# Side-chain edits to a minibinder against a putative pre-16S rRNA nuclease

A site that mixes hydrophobic side chains with polar and charged ones poses a double problem: a binder must cover the former without stranding the latter away from water or a bonding partner. The site studied here, on a putative pre-16S rRNA nuclease from Verrucomicrobiota, spread such a mixture over loops, strands and helices.

Target sequence: MNAHPPKEEGSGRLLGVDLGSARIGLALSDELGWMAHPLQTLKRSPESAQEIALIASEKKVTTIIVGLPRNMNGTYGPAAEHCQSFAKELRQLTQATVILWDERLTTAAAARRLHETGLNSKQQRSIIDQVAAQQILQDWMDAQSKIEDGR

Starting minibinder, 93 residues: MKRKKLRKIDRKRKKEIRKLLRKARKNGFKDGEEFAKFAEKVKKILKDIDEEVLKEILRKGAKASLPTMLLLPKKEREKLLREFEEEIEKVVQ

Predicted structure:
Amino acid sequence: MNAHPPKEEGSGRLLGVDLGSARIGLALSDELGWMAHPLQTLKRSPESAQEIALIASEKKVTTIIVGLPRNMNGTYGPAAEHCQSFAKELRQLTQATVILWDERLTTAAAARRLHETGLNSKQQRSIIDQVAAQQILQDWMDAQSKIEDGR
Amino acid sequence: MKRKKLRKIDRKRKKEIRKLLRKARKNGFKDGEEFAKFAEKVKKILKDIDEEVLKEILRKGAKASLPTMLLLPKKEREKLLREFEEEIEKVVQ
């Protein structure tokens, strides 16, 4: 038990979330926030926000990045509203900072690559979600590094 | 920007990094945490290399290799790992 925690240097890990209708893809960063890697896929349920909060606690996550989907015309639709509601629920269950991050069309690109591999559909779906979450998280991390460099 | 002088990595650490890369080629990564542990070992071995250079190399590995290593046939995984190894060799030479 840490009796006197010093100032958190390097902060905790980051968790990326691709919130789908049936499944949720997760990705995790290293401790320095340099790179994202796939973590796992969850079945979507009423307990999903609680489940993610527990995973965040276990992995010592301090920031959760939830992808905020956009329509092709640049507007937000029902999927974005569901992500906003999910983020609100998640904020009540974790001390980690929850950020909504505007994503590009990551899931379709991953699906196209997976179609070419010959993996079965269950394996493909699980991996697609995790890769999408990884892309969301990595894009956010790269954007923060660019801002810090003044570029 | 100030020119940064790269430190020459010694022969012992070159050997360690190559052993680590060979193990990764043989076994792959079962999940993202295995890749994270691999990357942490690389960071420790190459701690004297310019941090921004090392950061960029590891980011390329994460973007180019990790998600696709879970998906790719053996031949494609070997190609991506060779490319990653080449980036590391540029740094350690």

All structures and outcomes below were computed predictions, and none was measured in a laboratory. Each round edited the best design so far and was compared with it.

## Binder helices 2 and 3

In round 1, E33K+P67L was predicted to be neutral. Neither the starting design nor this variant could be placed reliably on the target, so there were no contacts to compare, and the starting design was retained.

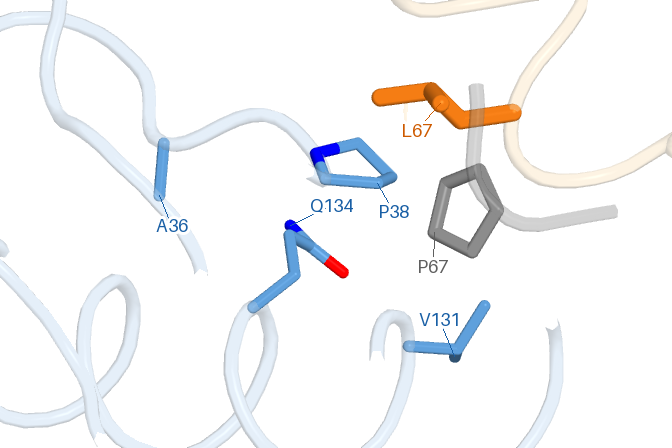
P67L near target Ala36, Pro38, Val131 and Gln134, with the old side chain in gray, the new one in orange and target residues in blue. Here and below, any dashes link polar atoms that lie close in one sampled model; the text counts only contacts that most of the models share.

Round 2, E33Q+K63A, underperformed in silico. It removed a negative charge from helix 2 and a positive charge from helix 3, but the binding mode remained uncertain and offered no explanation.

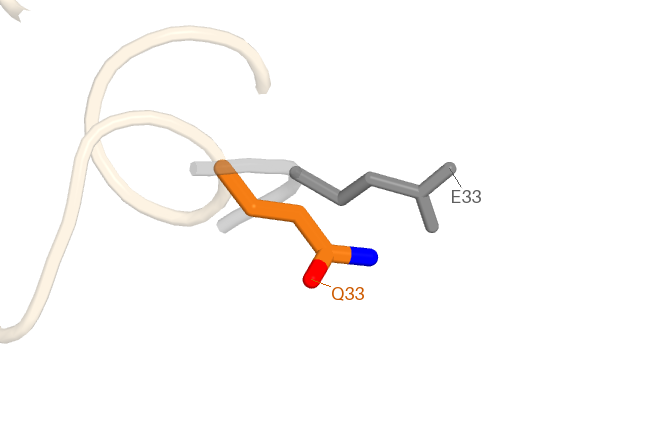
E33Q, with the old binder superposed on the new pose.

A36L+A39V, in round 3, was expected to hurt. Two alanines in helix 2 became larger hydrophobic residues, and the binder still found no well-defined position on the target.

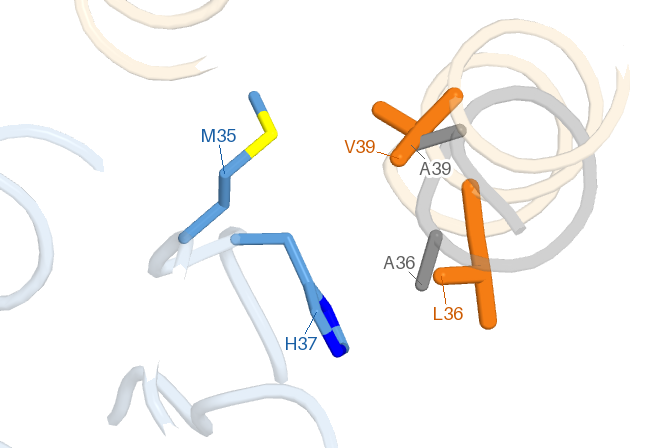
A36L+A39V beside target Met35 and His37.

Round 4 introduced K55M+R59L, which was predicted to be deleterious. It exchanged two basic side chains in helix 3 for nonpolar ones. As in helix 2, added hydrophobicity did not produce a dependable complex.

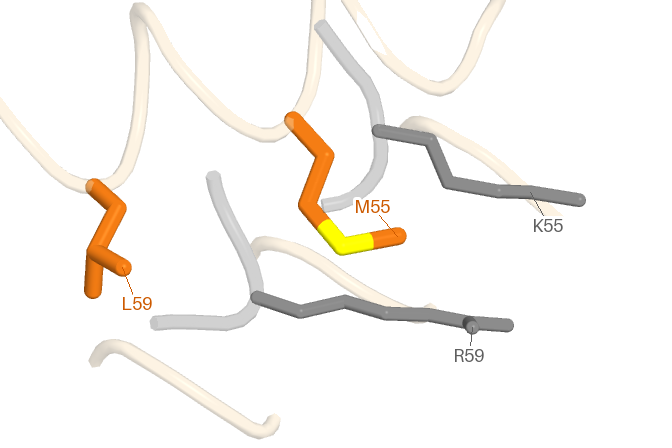
K55M+R59L, with the old binder overlaid on the new pose.

In round 5, G32H+K43V underperformed in silico. Both edits lay in helix 2, where valine is generally a poorer helix former than lysine, but without a reliable complex neither could be blamed.

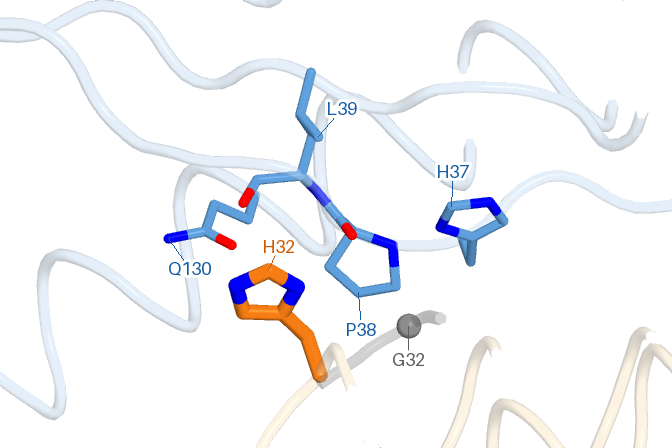
G32H near target His37, Pro38, Leu39 and Gln130.

E40K, the single edit of round 6, was expected to hurt. This charge reversal in helix 2 left the placement unresolved, so the decline could not be traced to any target residue.

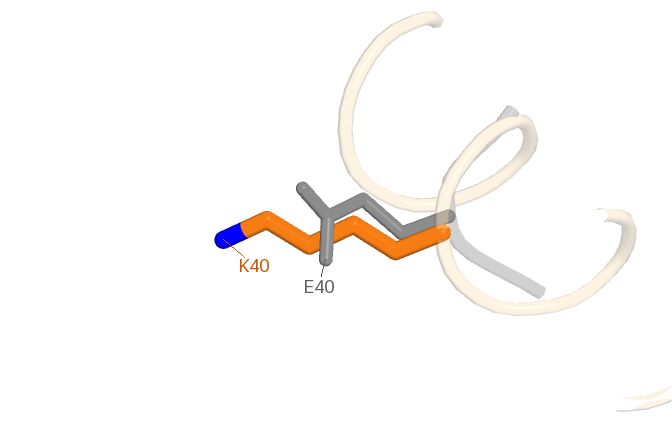
E40K, with the old binder aligned to the new pose.

Round 7 tested P67A, and the modelled interface improved greatly. The binder now had a defined placement, although its Ala67, in helix 3, made no persistent contact with the target. The effect was presumably indirect, perhaps through the shape of the helix, since alanine supplies a backbone hydrogen bond donor that proline lacks. Replacing the proline with leucine had brought no gain alongside E33K, however, so its removal was no guarantee. P67A was carried forward.

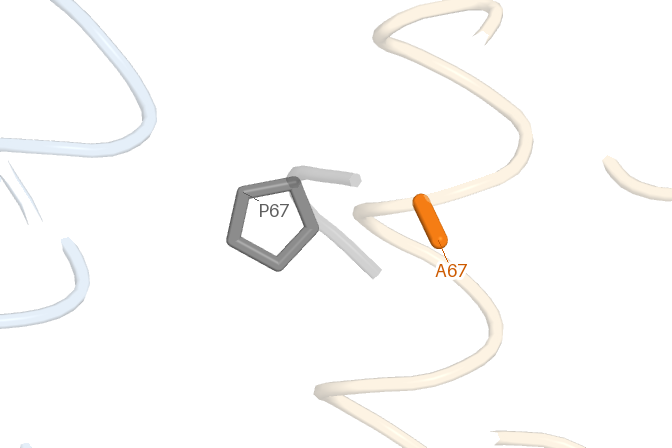
P67A, with the old binder superposed on the new pose.

## Around target Trp34, Met35 and His37

In round 8, E33V+E76Y was predicted to be strongly deleterious. Binder Glu33 had formed a hydrogen bond to target His37, which a valine side chain cannot do, and the variant lost its defined placement. Binder Glu76, in helix 4, had no lasting target contact. E33V was therefore the likelier cause, though the edits were not separated.

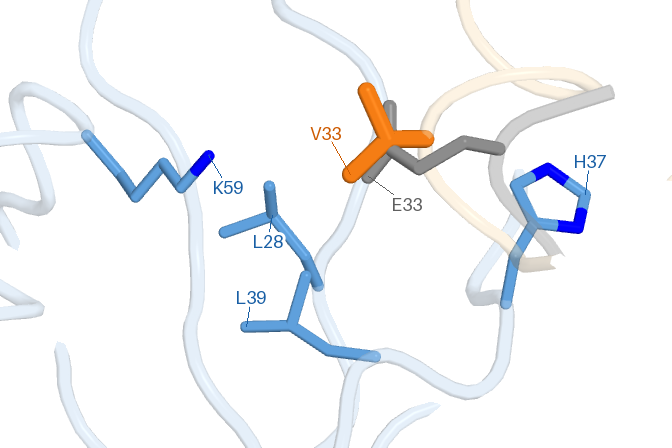
E33V among target Leu28, His37, Leu39 and Lys59.

L58F, in round 9, underperformed in silico by a wide margin. Binder Leu58, in helix 3, had only grazed target Trp34 and Met35, yet with phenylalanine the complex could no longer be modelled with confidence. Light contact apparently did not mean that a rigid aromatic ring would fit.

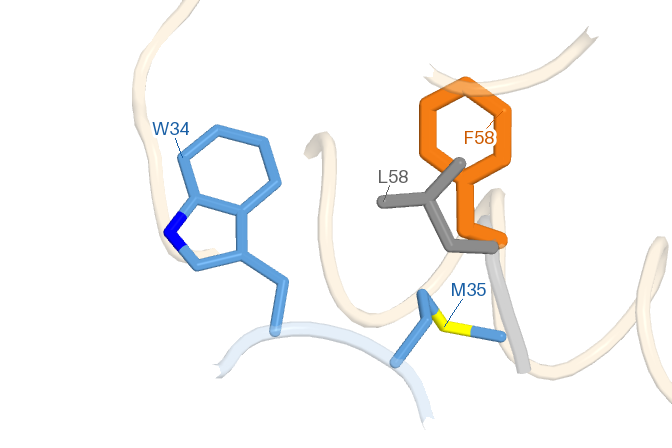
L58F next to target Trp34 and Met35.

Round 10 combined E52S+L58E, and the modelled interface deteriorated sharply. E52S removed a binder carboxylate that had been close to target Asp149, which in principle relieves repulsion. L58E, however, introduced a charge where leucine had faced the nonpolar target Trp34 and Met35. That mismatch plausibly explained why no reliable placement remained, although neither edit was tested alone.

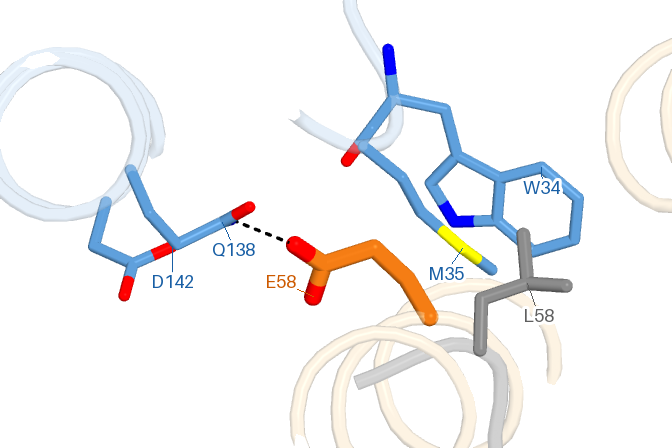
L58E with target Trp34, Met35, Gln138 and Asp142.

In round 11, A62M was predicted to be beneficial. Binder Ala62, in helix 3, had made no consistent contact, whereas Met62 lay against target Met35, His37 and Pro38. Its long, flexible, nonpolar side chain probably filled space that alanine could not reach, outweighing the lost contact between binder Met69 and target Pro38. The edit was kept.

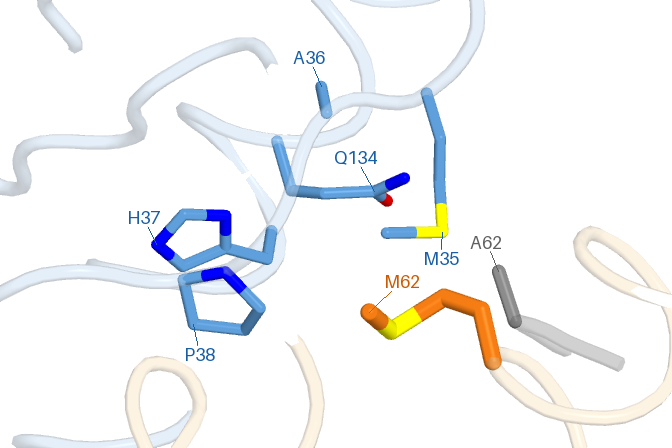
A62M beside target Met35, Ala36, His37, Pro38 and Gln134.

Round 12 applied L58F to this new background, where it was expected to hurt severely. This time the complex was interpretable: binder Phe58 pressed against target Trp34 and Met35, which leucine had only brushed. Binder Lys43 also gained contact with target Leu32, and binder Glu40 no longer sat near the like-charged target Asp30. However, binder Glu33 lost its hydrogen bond to target His37, suggesting that the ring won local packing by displacing the binder elsewhere.

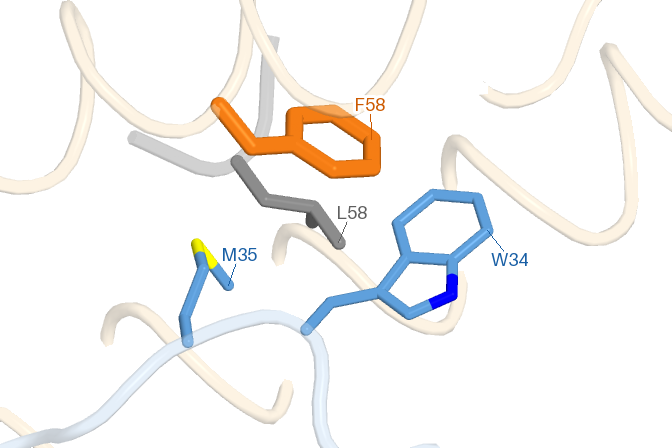
L58F alongside target Trp34 and Met35.

## From the target's Leu32 loop to its Val131 helix

K43R+L66I, in round 13, outperformed the best design so far in silico. Binder Lys43 had formed a salt bridge with target Asp30 and rested on Trp34. Arg43 paired instead with target Glu9 and covered both Leu32 and Trp34, while the close approach of binder Glu40 to target Asp30 disappeared. Binder Ile66 kept leucine's contacts with target Pro38 and Val131 and added Gln134. Broader packing at either position, or reduced repulsion, could have contributed, and both edits were carried forward.

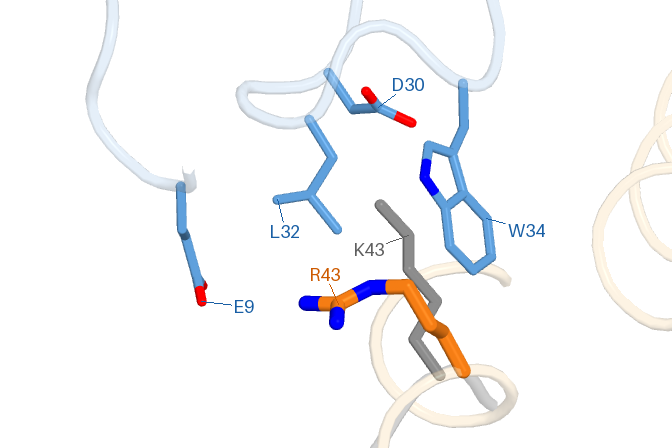
K43R with target Glu9, Asp30, Leu32 and Trp34.

With E33S+E51L in round 14, the modelled interface deteriorated. Binder Glu33 had hydrogen-bonded to target His37, lain against His37 and Leu39, and formed a salt bridge with Lys59. The short, uncharged serine only skimmed that strand. Binder Leu51 did not maintain the contact Glu51 had made with target Trp34, despite being more hydrophobic, and binder Leu70 lost target Ile128. Either edit could have accounted for the decline.

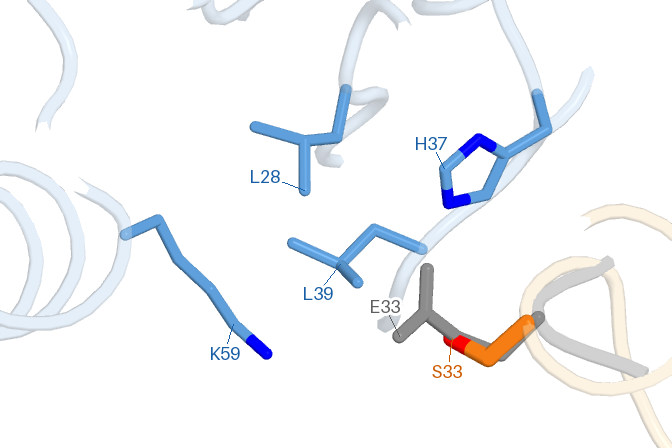
E33S near target Leu28, His37, Leu39 and Lys59.

Round 15, A36V+I66M, was predicted to be deleterious. Binder Ala36 had sat against target His37, but Val36 met the charged Asp30 instead. Binder Met66 retained target Pro38 and Gln134 while losing Val131. Binder Glu33 traded target Leu39 and Lys59 for a salt bridge with Arg13, and binder Leu70 again left target Ile128. These scattered changes suggested a shift of the whole binder, which could not be assigned to one edit.

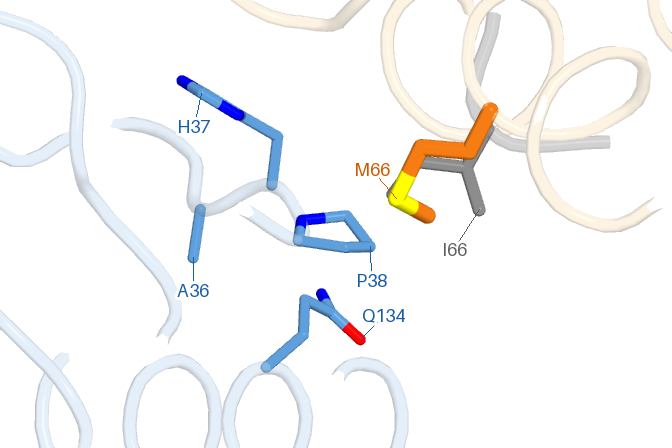
I66M near target Ala36, His37, Pro38 and Gln134, with the old binder overlaid on the new pose.

## Along binder helix 3 and its adjoining loop

In round 16, A67P+L71K was expected to help. Binder position 67 had no stable target contact as either residue. In the loop, binder Leu71 had brushed target Gln124, and Lys71 touched Gln123 just as lightly. Binder Leu70 moved from target Ile128 to Gln124, and binder Ile66 lost target Pro38. Lysine may have suited this polar edge better, but the contacts did not clearly explain the gain. Both edits were kept, restoring the original proline and showing that alanine was dispensable in this background.

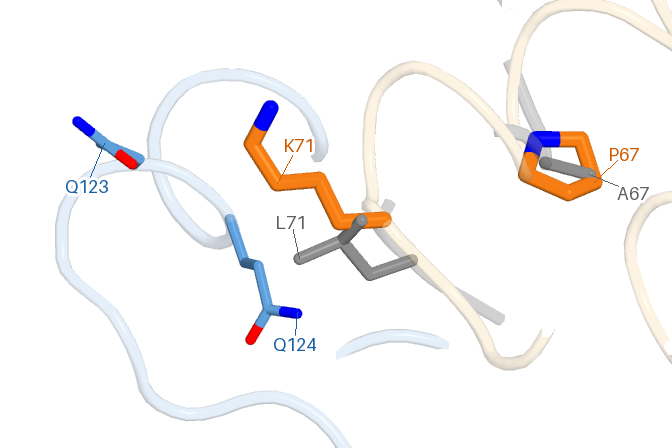
A67P+L71K with target Gln123 and Gln124.

M62K+M69L, in round 17, underperformed heavily in silico. Binder Lys62 kept target Met35 and reached Gln134, but gave up methionine's contacts with His37 and Pro38. Binder Met69 had been seated on target Ile127, whereas Leu69 only grazed Ile127 and Pro38. The hydrogen bond from binder Glu33 to target His37 also broke. Placing a charge in a largely nonpolar patch was a plausible cause, although looser packing at position 69 may have shared the blame.

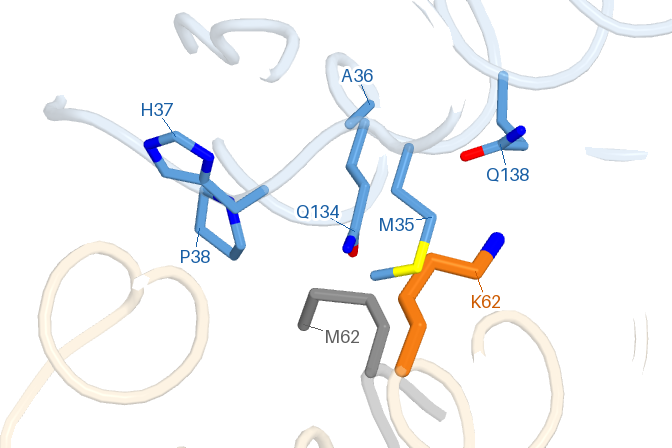
M62K among target Met35, Ala36, His37, Pro38, Gln134 and Gln138.

Round 18 tested K55R, which was predicted to be neutral. Binder Lys55 and Arg55 both lay against target Trp34, suggesting that either long, basic side chain could cover the indole ring. The edit was not adopted.

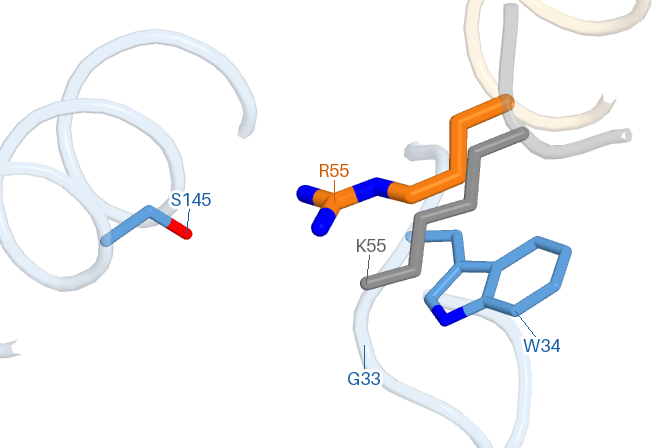
K55R beside target Gly33, Trp34 and Ser145.

## The assembled interface

The best design overall came from round 16. It had a confidently predicted interface and far outperformed the start in silico, differing from it by K43R+A62M+L66I+L71K.

Final sequence: MKRKKLRKIDRKRKKEIRKLLRKARKNGFKDGEEFAKFAEKVRKILKDIDEEVLKEILRKGMKASIPTMLKLPKKEREKLLREFEEEIEKVVQ

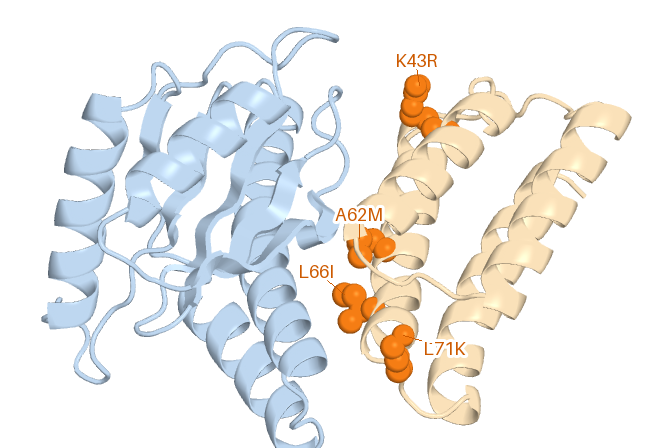
The final complex, with the target in pale blue, the binder in pale orange and side chains that differ from the start as orange spheres.

## What the predictions favored at this site

At the target's His37 strand, the predictions favored a polar anchor beside nonpolar packing. Binder Glu33 supplied a carboxylate that reached target His37 and Lys59, the small Ala36 sat against His37, and the long, uncharged Met62 spanned target Met35, His37 and Pro38. Every variant that lost the Glu33 hydrogen bond fared worse, although other changes always accompanied that loss.

Around target Trp34, the favored arrangement combined aliphatic binder residues, Leu54 and Leu58, with long charged ones, Arg43, Glu51 and either lysine or arginine at 55. Binder Phe35 covered the neighboring target Met35.

Along the target's helices, the preferred side chains were mostly hydrophobic: binder Ile66 on target Val131, and binder Met69 and Leu70 on target Ile127, with Leu70 also making a backbone hydrogen bond to target Gln124. Binder Arg59 paired with target Asp142, and binder Leu72 met target Leu119, though none of these positions was tested alone.

The predictions most clearly disfavored phenylalanine at binder position 58. On the less certain evidence of paired edits, they also argued against a charge at 58 or 62, a short uncharged residue at 33, and extra bulk at 36. Overall, they favored added nonpolar contact where it left the polar anchor on target His37 intact.